Student: The target is an NADPH-dependent FMN reductase-like domain-containing protein from Myxococcota.

Its sequence: MRVLAIAGSLRATSSNAALLRAASRVAPAGTELTIYDGLGGLPHFTPDLDVEPIPEPVSALRAQIGAVDALAISSPEYAHGMPGSLKNALDWLVSALEPIGKPVLLVSASPGGALHAHAQLLEVLRTMSMQVIDGGAYVFSRAQLDGEGGITAPQVVAALATGFARLAQACAAG

The starting nanobody: QVQLVESGGGLVQAGGSLRLSCAASGSTSLLRLVGWYRQAPGKQRELVAAIDRKGNKYYADSVKGRFTLSRDNAKNTVYLQMNSLKPEDTAVYYCNVPSIDGYWGQGTQVTVSS

Here is the predicted structure of the unmutated complex.
């Protein structure tokens, strides 16, 4: 399966980006995982701009989603919510056909456990009519990464392995 | 503010046809994604079909080949043509514009008798 992976952080040293990069080690054989790198380039959503011509970064995001079988999202928690940059991307996707019915794995991970952001993200993704695979919310930081980008937190490794297996099953059923 | 009005529901025998309409009121056009959902008694609401501004369409597997979406931008109306109806299609049908506000209409009852 082809997977577009979105880390809900703009930081180069993001724990959530590292988590998604490590996911290739635990994903089923034949999984092609691509990290989305355009989050910081999206304009602020406004309904006034959600008309033709659609802003190029938004058209590119929608096209990338349309070109894959599934999404994987790894989100931190900022101020008891999802990051504003991630929500902005999701705002642009509410009126798009490409996400509809598409499987999405959500894993939320932060030093504080990401429970609030995770709950918000589940609601938003379900409202967008995606097939949501709840990968859970975890206490996670860079302290659980080894020097080679491996994850040393067994609960998080198990969650990723289970989540990508369920994601592959959802893609096979469609 | 957008208001949606569903119509065209009714009682029909299995194998029959109905056409549902989703009309948007006000000056706001249906320039975005419009979705048809259904909810049977005791079940969760499910997405049945969706159409975007360009006329691209989504159909749930349970209705592919039997249901057809169309839109009339001049009337701000989306139509769901339902053919070869089955008893399992019995539900309240809702249209929705998945905008920031998640606006829902009242729904229209479709009942398919065996």
């Amino acid at each position: 399966m082809r997977v577009l992976a979105i880390a809900g952080s703009l930081r180069a040293t993001s724990s959530n980006a590292a988590l998604l990069r490590a996911a290739s080690r635990v994903a089923p054989a034949g999984t092609e995982l691509t990290i989305y790198d355009g989050l910081g380039g999206l304009p602020h959503f406004t309904p006034d701009l959600d008309v033709e011509p659609i802003p190029e970064p938004v058209s590119a995001l929608r096209a990338q989603i349309g070109a894959v079988d599934a999404l994987a999202i790894s989100s931190p928690e900022y101020a008891h919510g999802m990051p504003g940059s991630l929500k902005n991307a999701l705002d642009w996707l509410v009126s798009a056909l490409e996400p509809i019915g598409k499987p999405v794995l959500l894993v939320s991970a932060s030093p504080g456990g990401a429970l609030h952001a995770h709950a918000q993200l589940l609601e938003v993704l379900r409202t967008m009519s995606m097939q949501v695979i709840d990968g859970g919310a975890y206490v996670f930081s860079r302290a659980q990464l080894d020097g080679e980008g491996g994850i040393t937190a067994p609960q998080v490794v198990a969650a990723l392995a289970t989540g990508f297996a369920r994601l592959a099953q959802a893609c096979a059923a469609g | 503010q957008v208001q949606l009005v569903e119509s065209g529901g009714g009682l029909v025998q299995a194998g029959g046809s109905l056409r549902l309409s989703c009309a948007a009121s006000g000056s706001t056009s249906l320039l975005r994604l419009v979705g048809w959902y259904r909810q049977a008694p005791g079940k969760q609401r499910e997405l049945v079909a969706a159409i975007d501004r360009k006329g691209n369409k989504y159909y749930a597997d349970s209705v592919k080949g039997r249901f057809t979406l169309s839109r009339d931008n001049a009337k701000n109306t989306v139509y769901l043509q339902m053919n070869s109806l089955k008893p399992e299609d019995t539900a309240v049908y809702y249209c929705n514009v998945p905008s920031i506000d998640g606006y829902w209409g009242q729904g229209t009852q479709v009942t398919v008798s065996s």

All structures and effects of edits here are computed predictions, not measurements.

What does L33I/Y58S do to the nanobody?

Tutor: It ranks far lower than the start. Binder L33, in CDR1, rests against target S95 and I100, and Y58, in CDR2, meets that same isoleucine. Branching the first side chain nearer the backbone and removing the second one's ring may undo this hydrophobic fit, but the variant cannot be placed reliably. The starting design remains the template, meaning the best so far, on which edits are made.

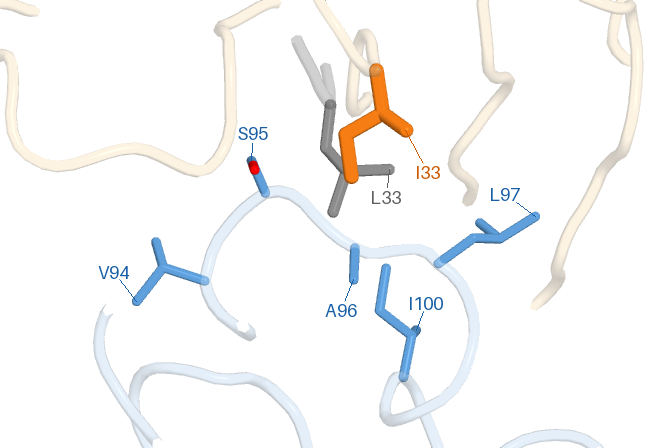
L33I is shown near target V94, S95, A96, L97 and I100, with the old side chain gray, the new one orange and target residues blue. Here and below, any dashes link polar atoms that lie close in one sampled model; the text counts only contacts that most of the models share.

Student: What about A50P/Y58L, both in CDR2?

Tutor: Predicted affinity is essentially unchanged. Binder A50 only grazes target L97 and I100, whereas proline settles against both. Leucine at 58 keeps the contact with target I100 and adds L97, which binder D52 now meets too. These extra contacts bring no evident benefit, so the template stays.

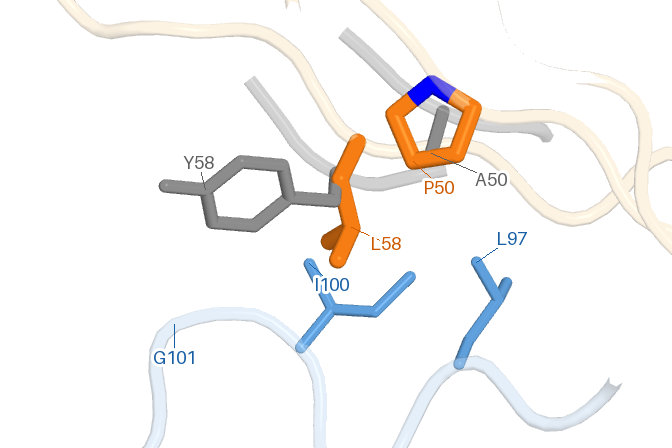
Y58L and A50P appear beside target L97, I100 and G101.

Student: How does L33S/K54M/N56I fare?

Tutor: The predicted effect is strongly negative. Serine removes most of the nonpolar side chain at binder 33, and methionine cannot make the salt bridge from CDR2's K54 to target E52. Binder N56 has only a faint contact with target L97 to lose. Either of the first two edits could be responsible, but there is no trustworthy model of the bound variant to consult. None is kept.

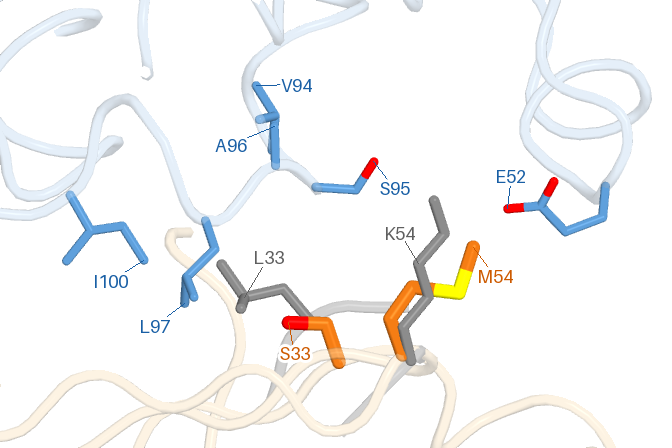
L33S and K54M are overlaid on the template's pose, near target E52, S95, L97 and I100.

Student: And N56G/Y58W?

Tutor: This variant ranks higher and becomes the template. Where tyrosine lies against target I100, tryptophan spreads across L97, I100 and G101. Binder position 56 just brushes target L97 before and after. The larger ring covering a nonpolar patch is the likeliest explanation, although glycine could also help by giving the CDR2 backbone more freedom.

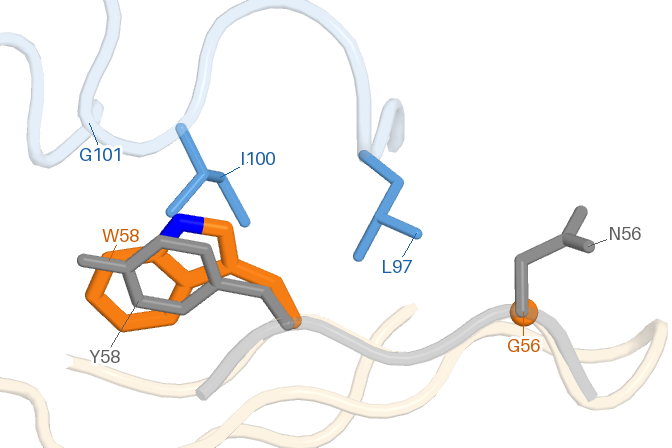
Y58W and N56G are drawn with target L97, I100 and G101.

Student: With those in place, what does D52W/R53N do?

Tutor: It is predicted to impair binding severely. In the template, these CDR2 residues make only glancing contacts, D52 with target L97 and R53 with target V51 and E52. The variant's placement is too uncertain to read new ones. Tryptophan may be too bulky here, but the contacts do not establish a cause. Both edits are dropped.

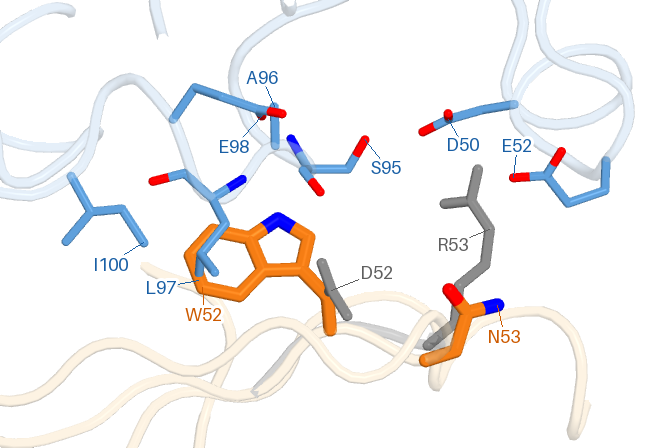
R53N and D52W are superimposed on the template's pose, near target D50, E52, S95 and L97.

Student: What happens with R32Q/P98V/S99D?

Tutor: Predicted affinity decreases, so the template stands. Binder R32, in CDR1, forms a salt bridge with target D50, hydrogen bonds to the backbones of P47 and D50, and lies against D50 and S95. The shorter, neutral glutamine keeps only the bond to the D50 backbone. In CDR3, V98 fits closer to target V94, while D99 loses a faint touch on S95. Binder L33 also gains target A96, but the losses at 32 plausibly outweigh the gains.

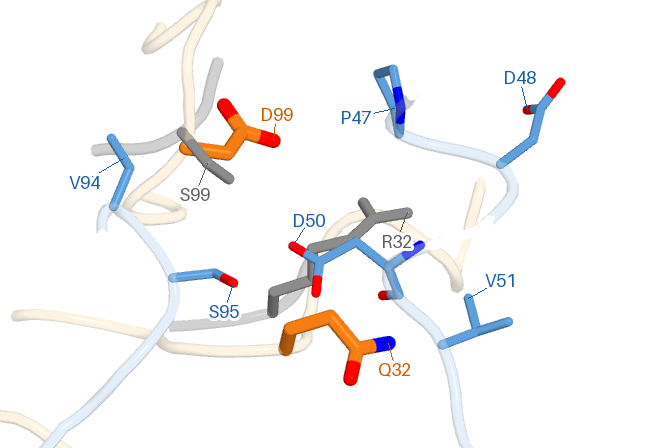
R32Q and S99D are shown with target P47, D50, V94 and S95.

Student: How does S29I/G56Q/K57A compare?

Tutor: It ranks about level with the template and is not carried forward. Position 29 in CDR1 loses a marginal contact with target V51, while binder 56 and 57 still only skim target L97. Binder L33 gains target A96, and binder D52 gains L97. The edited positions lie at the rim of the interface, which may be why they tolerate these side chains.

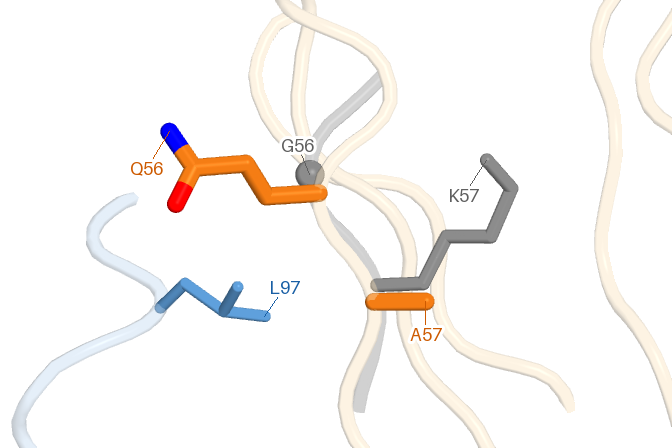
G56Q and K57A appear next to target L97.

Student: What is the effect of L30F/W58E/P98N?

Tutor: The predicted effect is negative, and the template is retained. Glutamate at binder 58 still reaches target L97 but gives up I100 and G101. Position 30 in CDR1 has no lasting contact with either side chain, and N98 only brushes target V94 and S95. Replacing a broad ring with a charge beside a hydrophobic patch is the most plausible cost.

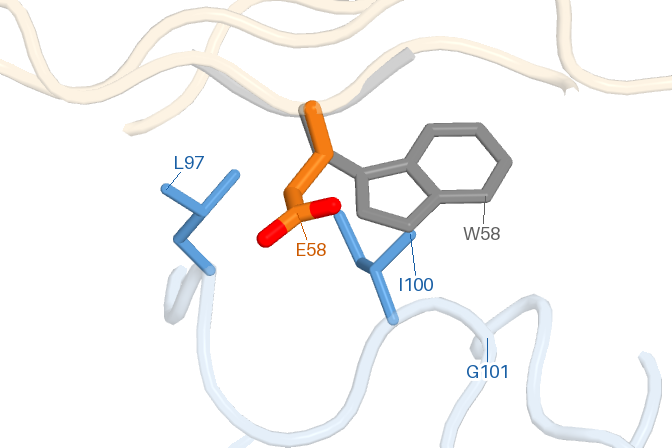
W58E is drawn beside target L97, I100 and G101.

Student: And R32N/K54P/W58I?

Tutor: That variant ranks lower and is set aside. Asparagine at binder 32 loses arginine's salt bridge and hydrogen bonds, hardly reaching target D50 and S95. Isoleucine at 58 holds target I100 but not L97 or G101, although binder D52 picks up L97. Binder 54 only grazes target E52 as either lysine or proline. Shorter reach at 32 and 58 could explain the drop, as could proline's constraint on the loop.

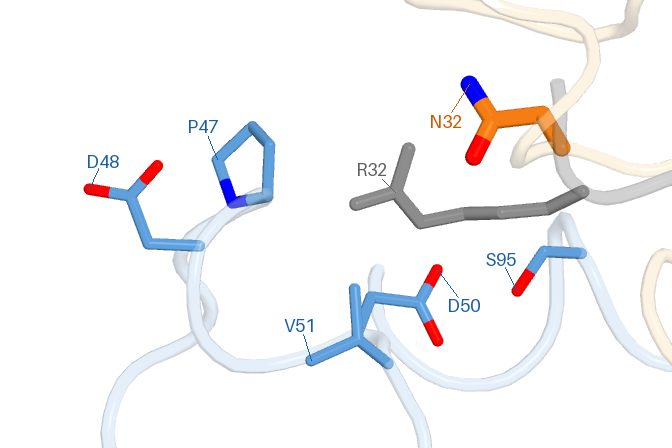
R32N is shown among target P47, D48, D50, V51 and S95.

Student: What does L33S/R53K/S99D give?

Tutor: A large decrease in predicted affinity, so nothing is kept. Binder L33 spans target S95, L97 and I100 in this template, while serine retains only S95. K53 gains a hydrogen bond to the backbone of target D50 as binder R32 loses its own. D99 stays marginal near target V94, and binder D52 gains L97. The loss of leucine's hydrophobic contacts looks like the main problem, though it is not isolated.

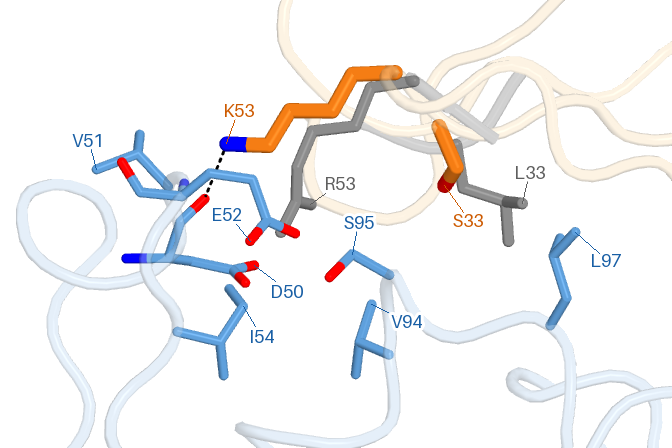
L33S and R53K appear with target D50, E52, S95 and L97.

Student: How about L30Y/L33I/G56F?

Tutor: It ranks far below the template, which stays. Isoleucine at binder 33 keeps target S95 and L97 but loses I100. The new rings add little, as Y30 finds no stable partner and F56 merely skims target L97. Every variant replacing L33 has fallen steeply, always alongside other edits, which suggests that leucine's shape matters as well as its hydrophobicity.

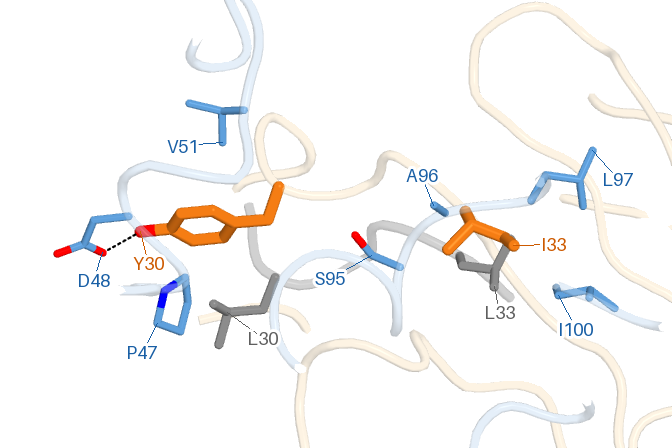
L33I and L30Y are drawn with target P47, V51, S95, L97 and I100.

Student: What comes of R32L/R53S?

Tutor: It is predicted to improve binding, and both edits enter the template. Leucine at binder 32 gives up the salt bridge and backbone hydrogen bonds, and instead lies along target D50, V51, E52 and I54. S53 keeps only a light touch on target E52. Exposed polar bonds compete with water, so nonpolar packing may more than replace them, a compensation that glutamine and asparagine do not offer. Removing binder R53 may contribute too.

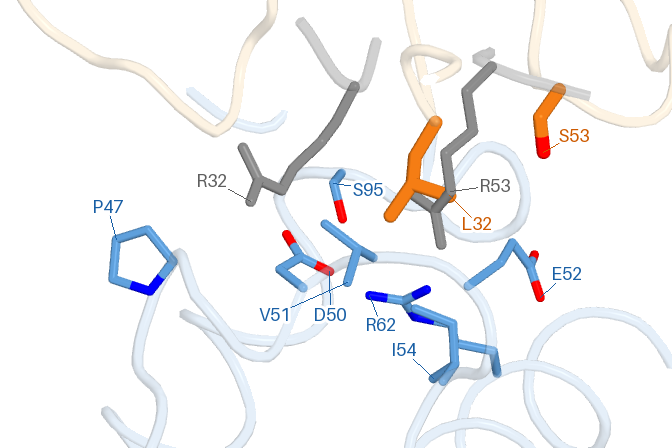
R32L and R53S are shown near target P47, D50, V51, E52, I54 and S95.

Student: What does L31I/K57T/P98R do on that template?

Tutor: Predicted affinity increases, making this the new template. Proline at 98 in CDR3 sits against target V94. Arginine instead extends along target I100 and hydrogen bonds to S129 and the backbone of M128, a fit that suits its long nonpolar stem and polar tip. The binder's own I100 gains target F45 and D91, and binder L32 gains S95. Binder 31 has no persistent contact and 57 remains peripheral, so R98 is the probable source of the gain.

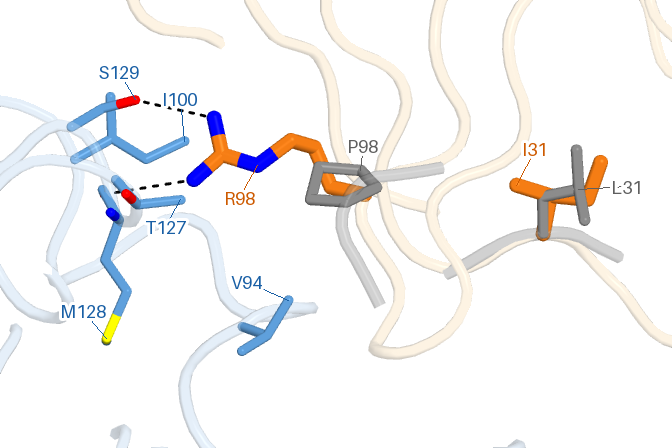
P98R and L31I appear with target V94, I100, T127, M128 and S129.

Student: What happens with L32R/R98P?

Tutor: Restoring these starting residues is predicted to impair binding, so the template holds. Binder R32 recovers its salt bridge to target D50 and its backbone hydrogen bonds, but leaves V51 and E52. P98 loses target I100, M128 and S129, and scarcely reaches V94. Binder L33 also loses target A96, and binder I100 loses D91. The recovered polar bonds apparently cannot cover these losses.

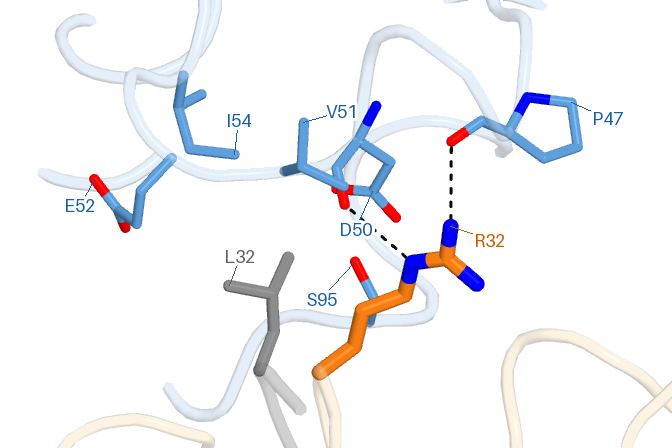
L32R is drawn among target P47, D50, V51, E52, I54 and S95.

Student: And L32F/G56S/R98Q?

Tutor: The predicted effect is large and negative, and the edits are discarded. Phenylalanine at binder 32 keeps only target D50, perhaps because its rigid ring fits that loop poorly. Q98 lies against target V94 without arginine's hydrogen bonds, while S56 stays at the rim. Binder W58 gains target L97, but binder L33, D52 and I100 lose target A96, L97 and D91, respectively. Weakening the CDR1 and CDR3 contacts together may explain the size of the fall.

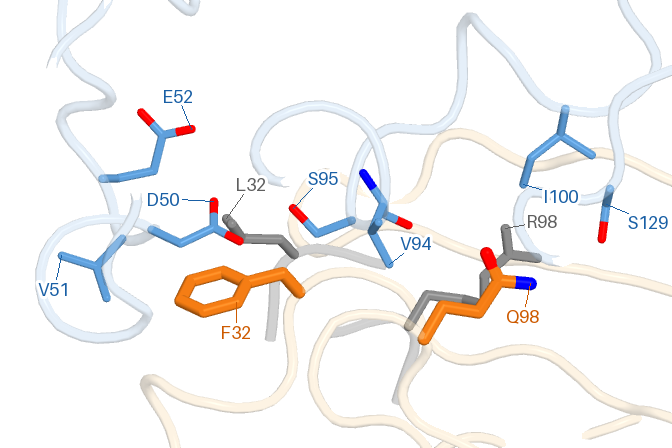
R98Q and L32F are shown with target D50, V51, E52, V94, I100 and S129.

Student: How does T57K/R98P compare?

Tutor: It ranks lower, leaving the template in place. Binder 57 only brushes target L97 either way, while proline again forfeits target I100, M128 and S129. Binder L33 gains target I100, but binder L32 loses V51 and binder I100 loses D91. Since leucine remains at 32 this time, the result strengthens the case for R98, though an effect at 57 cannot be excluded.

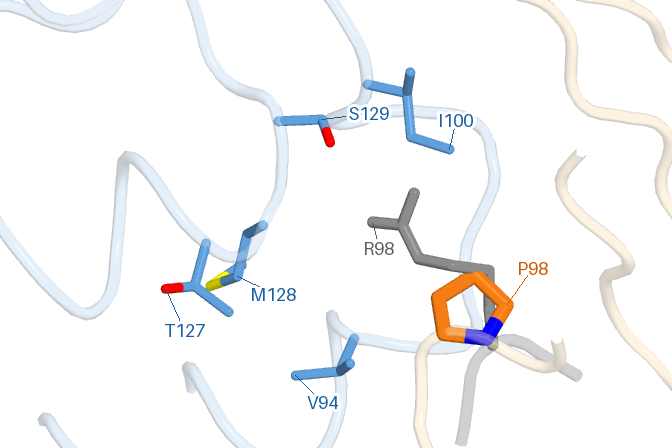
R98P appears beside target V94, I100, T127, M128 and S129.

Student: Which design is best overall?

Tutor: The one carrying L31I/R32L/R53S/N56G/K57T/Y58W/P98R. It ranks far higher than the start, and its interface is predicted with confidence.

Its sequence: QVQLVESGGGLVQAGGSLRLSCAASGSTSLILLVGWYRQAPGKQRELVAAIDSKGGTWYADSVKGRFTLSRDNAKNTVYLQMNSLKPEDTAVYYCNVRSIDGYWGQGTQVTVSS

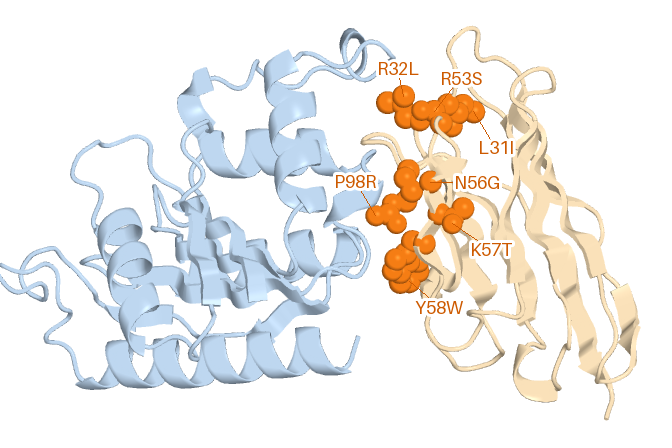
The whole complex shows the target in pale blue and the binder in pale orange, with side chains that differ from the start as orange spheres.

Student: What does this target want from a binder?

Tutor: The predictions favor well-shaped hydrophobic contact along the target's stretch from S95 to G101. Leucine at binder 33 covers S95, A96 and L97, and a broad tryptophan ring at 58 covers I100 and G101. Binder D52 supports them against target L97, as does framework L47 against target I100.

At binder 32, they favor leucine lying along target D50 to E52 and S95, even at the expense of a salt bridge. At 98, they favor arginine, long enough to hydrogen bond to target S129 and the M128 backbone, with binder I100 resting on target F45 and D91. Since edits come in groups, each preference is an inference.

The predictions argue against serine or isoleucine at binder 33; serine, glutamate or isoleucine at 58; glutamine, asparagine or phenylalanine at 32; replacing R98 with proline or glutamine; and possibly a bulky ring at 52. Rim positions such as 29 and 57 appear more forgiving.